Side chains at the interface of a minibinder and FliJ

The surface covered by this binder lay on the flagellar protein FliJ from Blastopirellula. It comprised a short loop and the adjoining helix near the start of the chain, together with a helical stretch from much later in the sequence, and it mixed hydrophobic side chains with charged ones. All structures and binding outcomes described here were computed rather than measured.

The target sequence: MANFRFRLATFLKLKIAARDQRQAELMEVLSIQEQLVREYEETAAQLEQTITEARQGCSIGRLNVDDLIVAQRELNHLRATLAHKKSLQKKLAPHIEQRRNALLEAEKEVRSLEKLRERQEKRFADEQERRDSLQMDEIGLIAFARRER

The starting minibinder, 75 residues long: MMDDIFNLLDERLELSRQAREARRAGDPDFEAEVRRLVRRIHALIMELIPRAVAQAGGPTPAMREAYRRAMEPGD

Predicted starting complex, target first:
Amino acid sequence: MANFRFRLATFLKLKIAARDQRQAELMEVLSIQEQLVREYEETAAQLEQTITEARQGCSIGRLNVDDLIVAQRELNHLRATLAHKKSLQKKLAPHIEQRRNALLEAEKEVRSLEKLRERQEKRFADEQERRDSLQMDEIGLIAFARRER
Amino acid sequence: MMDDIFNLLDERLELSRQAREARRAGDPDFEAEVRRLVRRIHALIMELIPRAVAQAGGPTPAMREAYRRAMEPGD
């Protein structure tokens, strides 16, 4: 059996490599987003703990002015940190969308060439079947002619 | 990299032949599809040649030949 050979093998190979590069670029930015989300959640937990401790201190009586000043400073710092991390997440969103769209376009290019390869494989297989059928008809004609002689 | 560029040039020539065959066969939809692929391969070749030049620190005779072939009409 003759083997099928895709005549655009290098073009397809390079488009697959481009798709893989776009995927790596997207995964890199998604990893940064995941880290920002974890850091935001950690800071939010710290803020919640600081609020809880301050409320408990107030409810049991004696207020220390220095302790309240320190707690308020800590709360202000944590709130500013959360706002900053949220701003970073918002700034990252268009970069993620850009990489996602680039990957989609690269995937379309690869799939288009894969479909062309499948179509050419089918044509190759159909032509091989047609050739095999013609060979069988020729064998029958030779056998028939030998009987007449 | 240069092997890939020359392979793409050969693949572009093959597609250009297929486009002419599709025109002679009266298949304008297939001809248009094939000519679109010729444009895509040409664009990739034109992207890769400058990268090869940059990696080598300047053009080589092979790169000049690839550029010359890339700028030849396909039809």

The binder met the target with two helices. On the first, Leu8 rested against target Thr10, Phe11 and Leu14, Glu11 made hydrogen bonds at the start of a target helix, and Asp4 and Glu14 paired with target Lys13 and Arg7. On the second, Arg40, Ile41 and Leu44 gathered around target Phe11, while Phe30 and Glu33 reached target Arg119. Each candidate was made from, and compared with, the best design so far, called the incumbent.

With Leu8 to Phe and Glu14 to Gly, the first candidate was predicted to bind far less avidly. It could not be placed reliably on the target, so any explanation had to come from the old contacts. Phenylalanine may have crowded the leucine's site, while glycine removed the charge that paired with target Arg7 and may have loosened the helix.

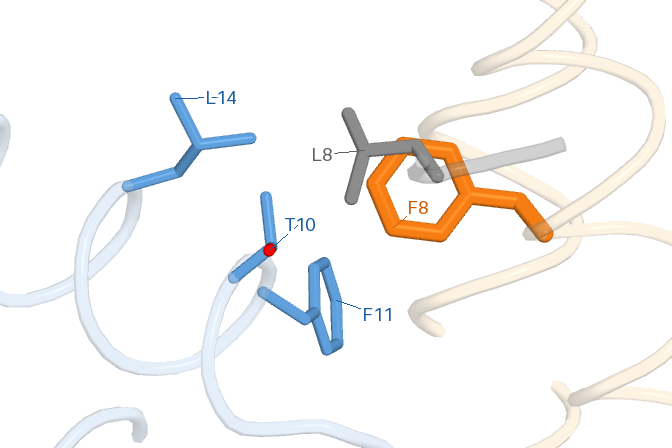
Binder Leu8 to Phe beside target Thr10, Phe11 and Leu14, with the old side chain gray, the new one orange and target residues blue. The close-ups each come from a single predicted structure, whose polar contacts are dashed; only those that persist from model to model count as bonds in the text.

The replacements Glu11 to Asp and Glu33 to Arg fell far short of the incumbent in the prediction, leaving no dependable pose. Binder Glu11 had hydrogen-bonded to the backbone of target Ala9, Thr10 and Phe11 and to the Thr10 side chain. A carboxylate suits the exposed amides at the start of a helix, but aspartate may have been too short to reach them. Binder Arg33 also put a positive charge where glutamate had paired with target Arg119.

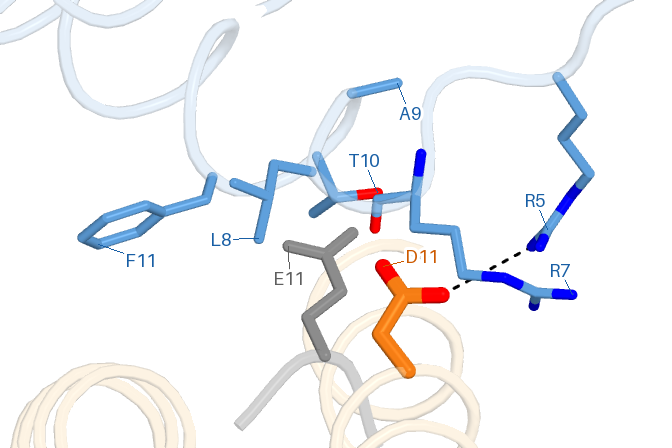
Binder Glu11 to Asp, with target Arg5 and Arg7 through Phe11.

Owing to Leu8 to Tyr and Ile41 to Leu, the modelled complex weakened greatly, and its arrangement became uncertain. Both original residues had touched target Phe11, one from each binder helix. A bulky phenol and a differently branched side chain could each have spoiled the fit around that ring.

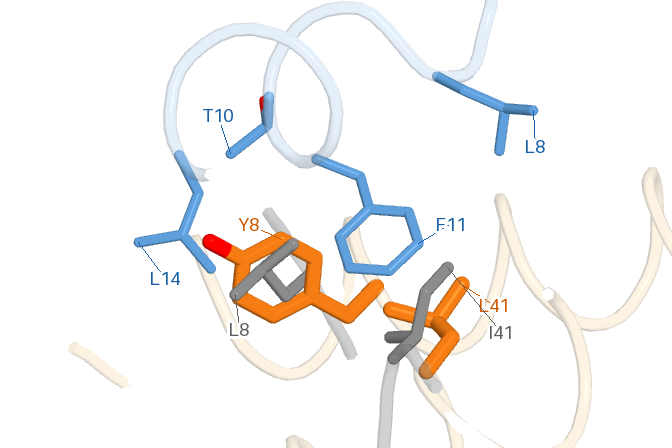
Binder Leu8 to Tyr and Ile41 to Leu, with target Leu8, Thr10, Phe11 and Leu14.

Leu8 to Tyr with Leu37 to Phe gave a much worse predicted binder, with no trustworthy placement. Binder Leu37 had only grazed target Phe11, Leu113 and Leu116, so there might have been room for a ring. The tyrosine shared with the previous candidate was a suspect, although it was never tested alone.

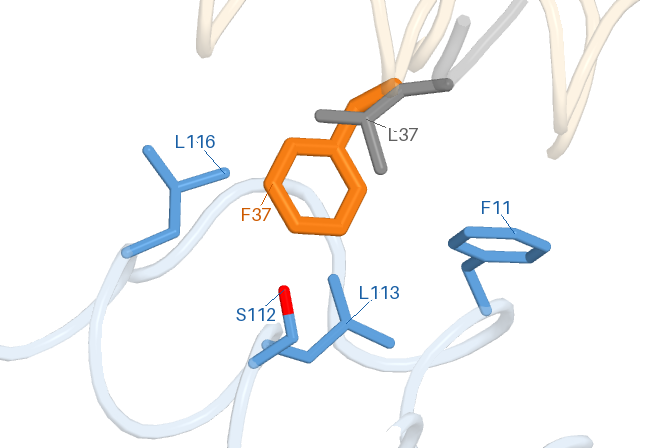
Binder Leu37 to Phe, with target Phe11, Ser112, Leu113 and Leu116.

As for Glu14 to Arg and Glu33 to Arg, this candidate was expected to bind far more loosely. The glutamates had formed salt bridges with target Arg7 and Arg119, respectively. No new contacts could be assigned, but reversing both charges plausibly turned attraction into repulsion.

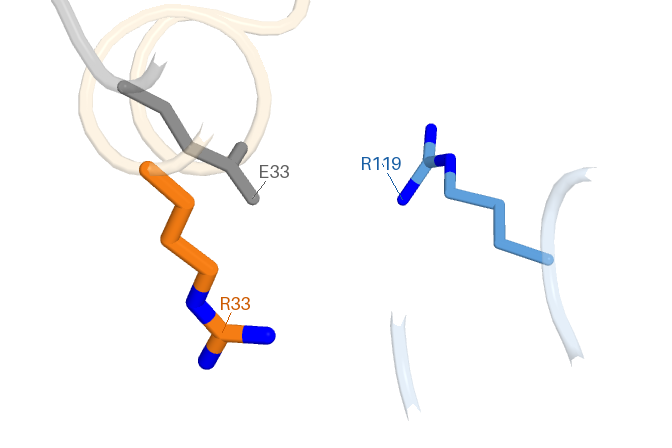
Binder Glu33 to Arg, with target Arg119.

The variant carrying Leu15 to Gln and Ile41 to Pro was computed to bind much worse and found no settled position. Binder Leu15 had lain against target Leu8, and binder Ile41 against target Phe11. Glutamine brought a polar group to a hydrophobic contact, and proline, which lacks a backbone amide hydrogen, probably disturbed the second helix.

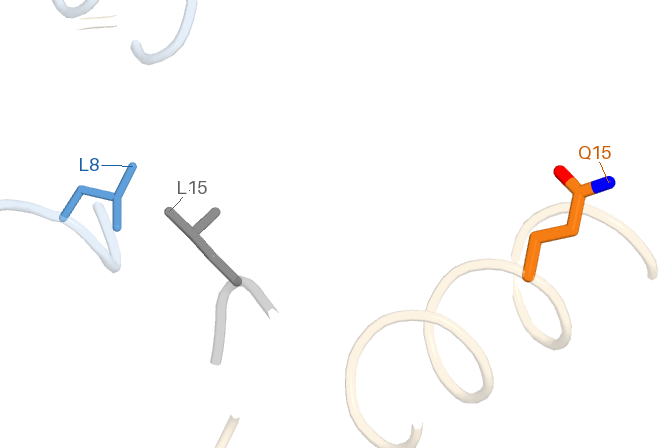
Binder Leu15 to Gln, overlaid on the incumbent's pose beside target Leu8.

With Phe30 to Tyr and Leu44 to Ile, the binder was predicted to hold the target far less avidly, in no well-defined orientation. Binder Phe30 had leaned on target Arg119, and binder Leu44 on target Phe11 and Leu14. Branching closer to the backbone may have upset the latter packing, but the contacts did not explain so large a loss from such conservative changes.

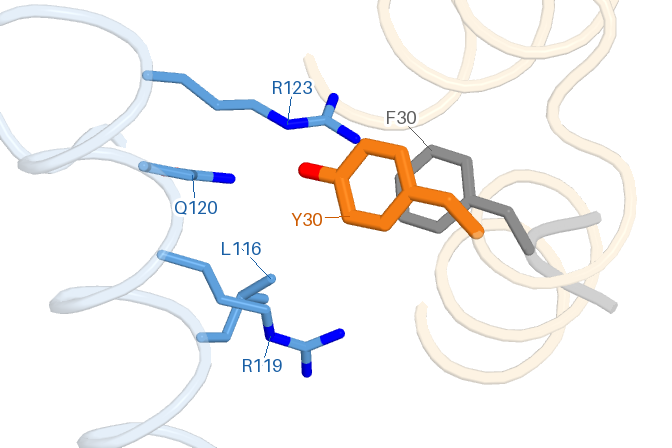
Binder Phe30 to Tyr, with target Leu116, Arg119, Gln120 and Arg123.

The pair Glu11 to Lys and Ile41 to Gly underperformed the incumbent by a wide computed margin and yielded no reliable complex. Lysine could not accept the hydrogen bonds that glutamate had received from the target backbone, and glycine left no side chain to cover target Phe11. Either loss might have sufficed. The starting design was still the incumbent.

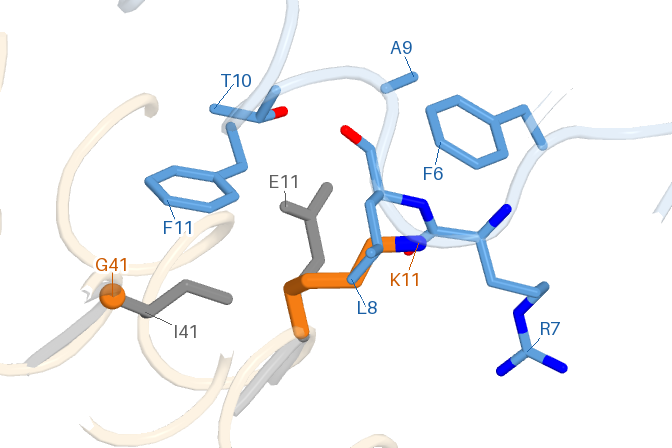
Binder Glu11 to Lys and Ile41 to Gly, overlaid on the incumbent's pose with target Phe6 through Phe11.

Owing to Phe30 to Lys and Val38 to Ile, the modelled complex strengthened. The contacts at binder position 30 did not explain this, since packing against target Arg119 gave way to a like charge near target Arg123. Neither side chain at binder position 38 touched the target steadily, but neighbouring Leu37 now settled against target Leu8. A small adjustment of the second helix may have helped, though neither replacement could be credited alone. Both were carried forward in the new incumbent.

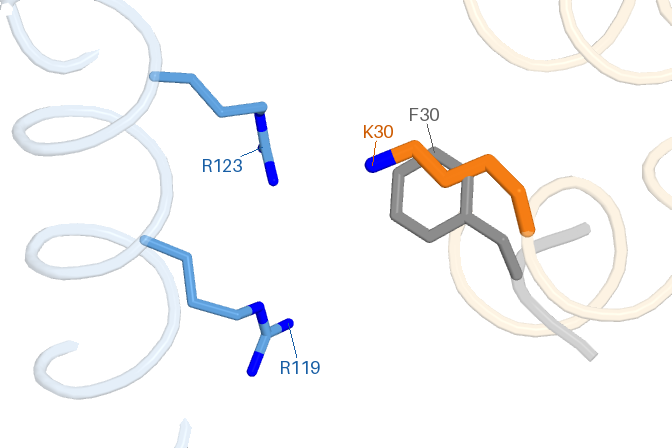
Binder Phe30 to Lys, with target Arg119 and Arg123.

Leu8 to Ala with Arg17 to Tyr made a worse predicted binder. Alanine lost the contact with target Phe11 and only brushed Thr10 and Leu14. Tyrosine removed a positive charge near target Arg7 but made no lasting contact, while binder Leu48 gained packing against target Leu14. These compensations apparently did not make up for the missing leucine.

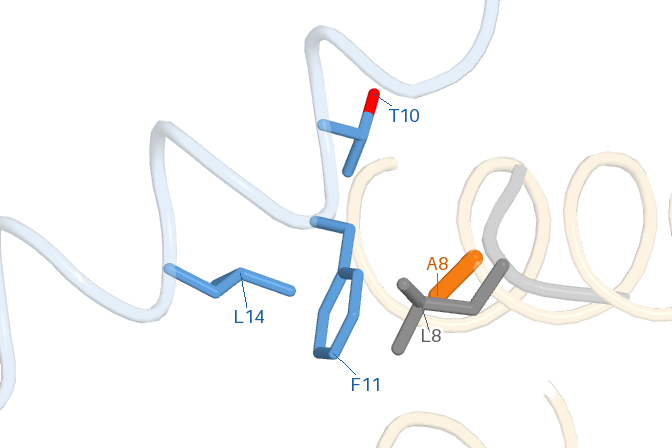
Binder Leu8 to Ala, with target Thr10, Phe11 and Leu14.

In the case of Glu11 to Asp and Glu33 to Asp, binding was expected to be far looser. Binder Asp11 lost the glutamate's hydrogen bonds and scarcely reached target Arg7, Leu8 and Thr10, and binder Asp33 made no salt bridge to target Arg119. Binder Glu14 also lost its bridge to target Arg7, and binder Lys30 no longer lay near target Arg123. Since both replacements preserved charge, the result suggested that side-chain reach mattered.

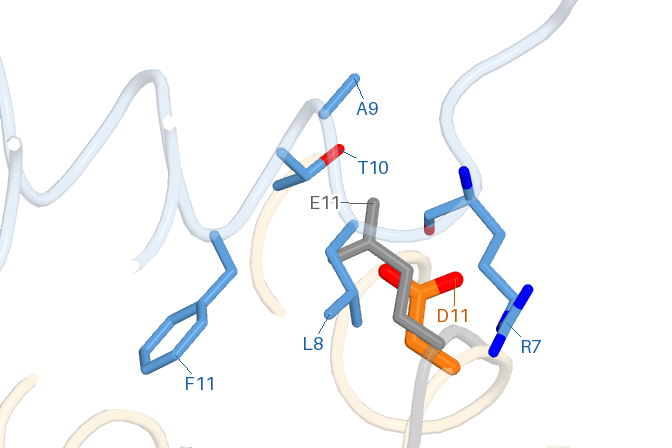
Binder Glu11 to Asp, with target Arg7 through Phe11.

The Ile41 to Thr and Leu48 to Phe variant bound much worse in the prediction, and its position was unresolved. Threonine offered target Phe11 a smaller, more polar partner, which probably weakened the packing. Binder Leu48 had only skimmed target Leu14, and enlarging it did not rescue the pair.

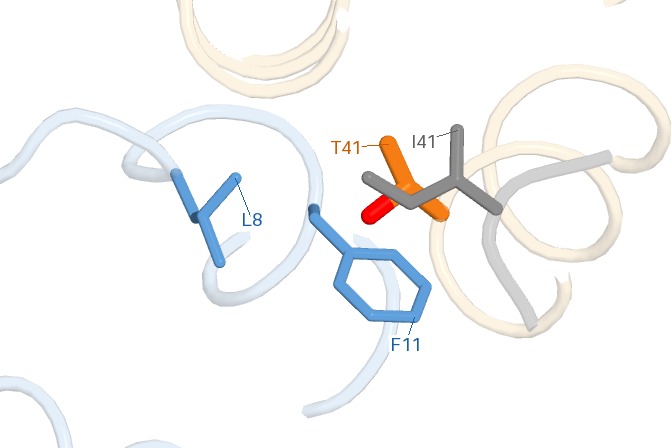
Binder Ile41 to Thr, overlaid on the incumbent's pose with target Leu8 and Phe11.

With Leu37 to Lys and Leu44 to Tyr, the candidate was computed to bind far less avidly and had no credible placement. Binder Leu37 had touched target Leu8, and binder Leu44 had covered target Phe11 and Leu14. Burying a charge at one site and fitting a large ring into the other were both likely to be costly.

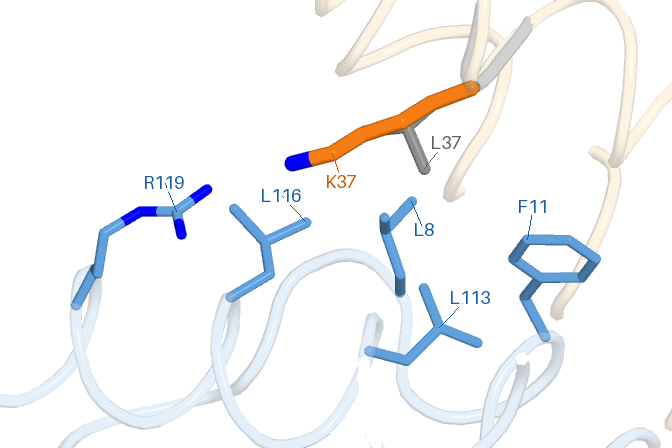
Binder Leu37 to Lys, overlaid on the incumbent's pose with target Leu8, Phe11, Leu113, Leu116 and Arg119.

The combination of Leu8 to His and Glu11 to Asn stood far below the incumbent in predicted binding, with no clear docking arrangement. Both positions had contacted target Thr10 and Phe11. Histidine was probably a poor match for the hydrophobic patch, and asparagine lacked both the length and the charge of glutamate.

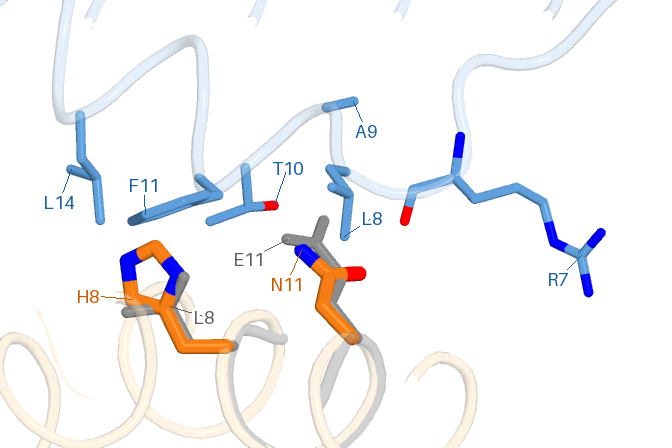
Binder Leu8 to His and Glu11 to Asn, overlaid on the incumbent's pose with target Arg7 through Phe11 and Leu14.

Owing to Glu11 to Gln and Ile41 to Lys, the modelled complex weakened sharply, and its contacts could not be read with confidence. Glutamine kept the glutamate's length but presumably accepted the backbone hydrogen bonds less well. Lysine beside target Phe11 could equally have caused the loss, so the need for a charge at binder position 11 remained unproven.

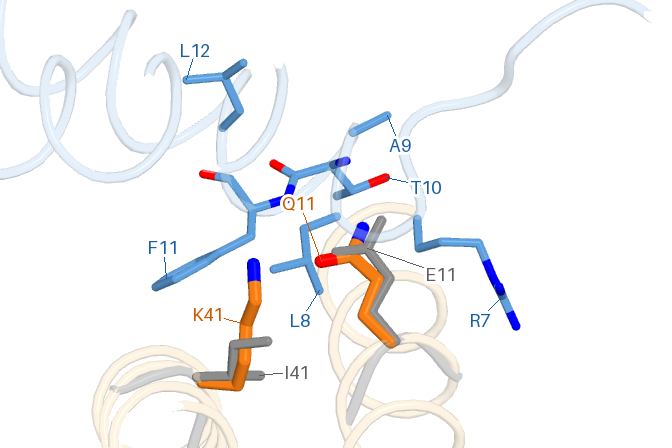
Binder Glu11 to Gln and Ile41 to Lys, overlaid on the incumbent's pose with target Arg7 through Leu12.

Lys30 to Phe with Arg40 to Ser gave a better predicted binder. The restored phenylalanine lay against target Leu116 and Arg119, and the like charge near target Arg123 was gone. Where binder Arg40 had rested on target Phe11, serine hydrogen-bonded to target Lys15 and Glu109. Binder Asn7 gained a hydrogen bond to target Thr10, and binder Glu14 and Leu15 gained packing against target Leu8 and Phe11, respectively. In exchange, binder Glu33 lost its bridge to target Arg119 and binder Leu37 left target Leu8. The smaller serine may have let the helices seat differently, but its effect was not isolated. This candidate became the incumbent.

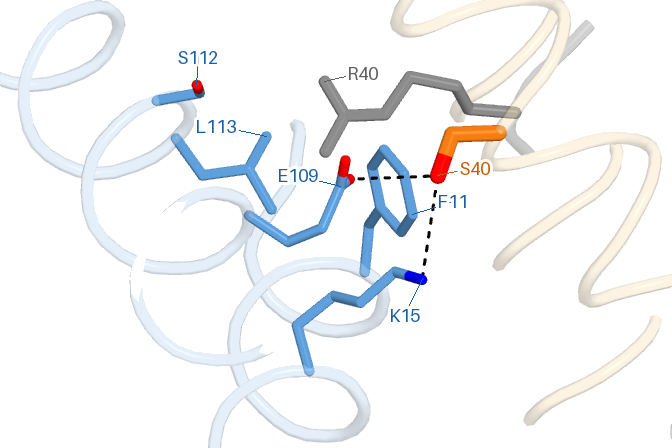
Binder Arg40 to Ser, with target Phe11, Lys15, Glu109, Ser112 and Leu113.

That design was the best overall, with a confidently modelled interface and far better predicted binding than the start. Because position 30 had returned to phenylalanine, it differed from the start only by Val38 to Ile and Arg40 to Ser.

Its sequence: MMDDIFNLLDERLELSRQAREARRAGDPDFEAEVRRLIRSIHALIMELIPRAVAQAGGPTPAMREAYRRAMEPGD

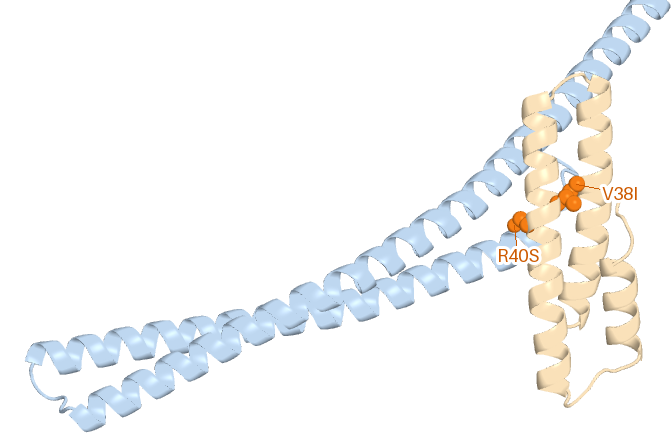
The whole final complex, with the target pale blue, the binder pale orange, and binder Ile38 and Ser40 as orange spheres.

The predictions favored a binder that surrounded target Leu8, Phe11 and Leu14 with aliphatic side chains: leucines at binder positions 8, 15, 37 and 44, and isoleucine at 41. Beside this patch they favored glutamate at binder position 11, long enough to reach the backbone at the start of the target helix. The best combination also included binder Phe30 against target Leu116 and Arg119, a small hydrogen-bonding serine at 40, and isoleucine at 38, which made no steady target contact.

Around that centre, the favored design matched the target's charges. Binder Asp4, Glu14, Glu21 and Asp27 paired with target Lys13, Arg7, Arg123 and Arg119, respectively, and binder Arg36 with target Glu109, while binder Gln18 and Glu33 hydrogen-bonded to target Gln120 and Ser112. Since replacements always came in pairs, each positional preference remained an inference. Within that limit, the predictions favored avoiding rings or alanine at binder position 8, departures from glutamate at 11, arginine at 14 and 33, and polar, differently shaped or helix-breaking substitutes for the aliphatic residues around target Phe11.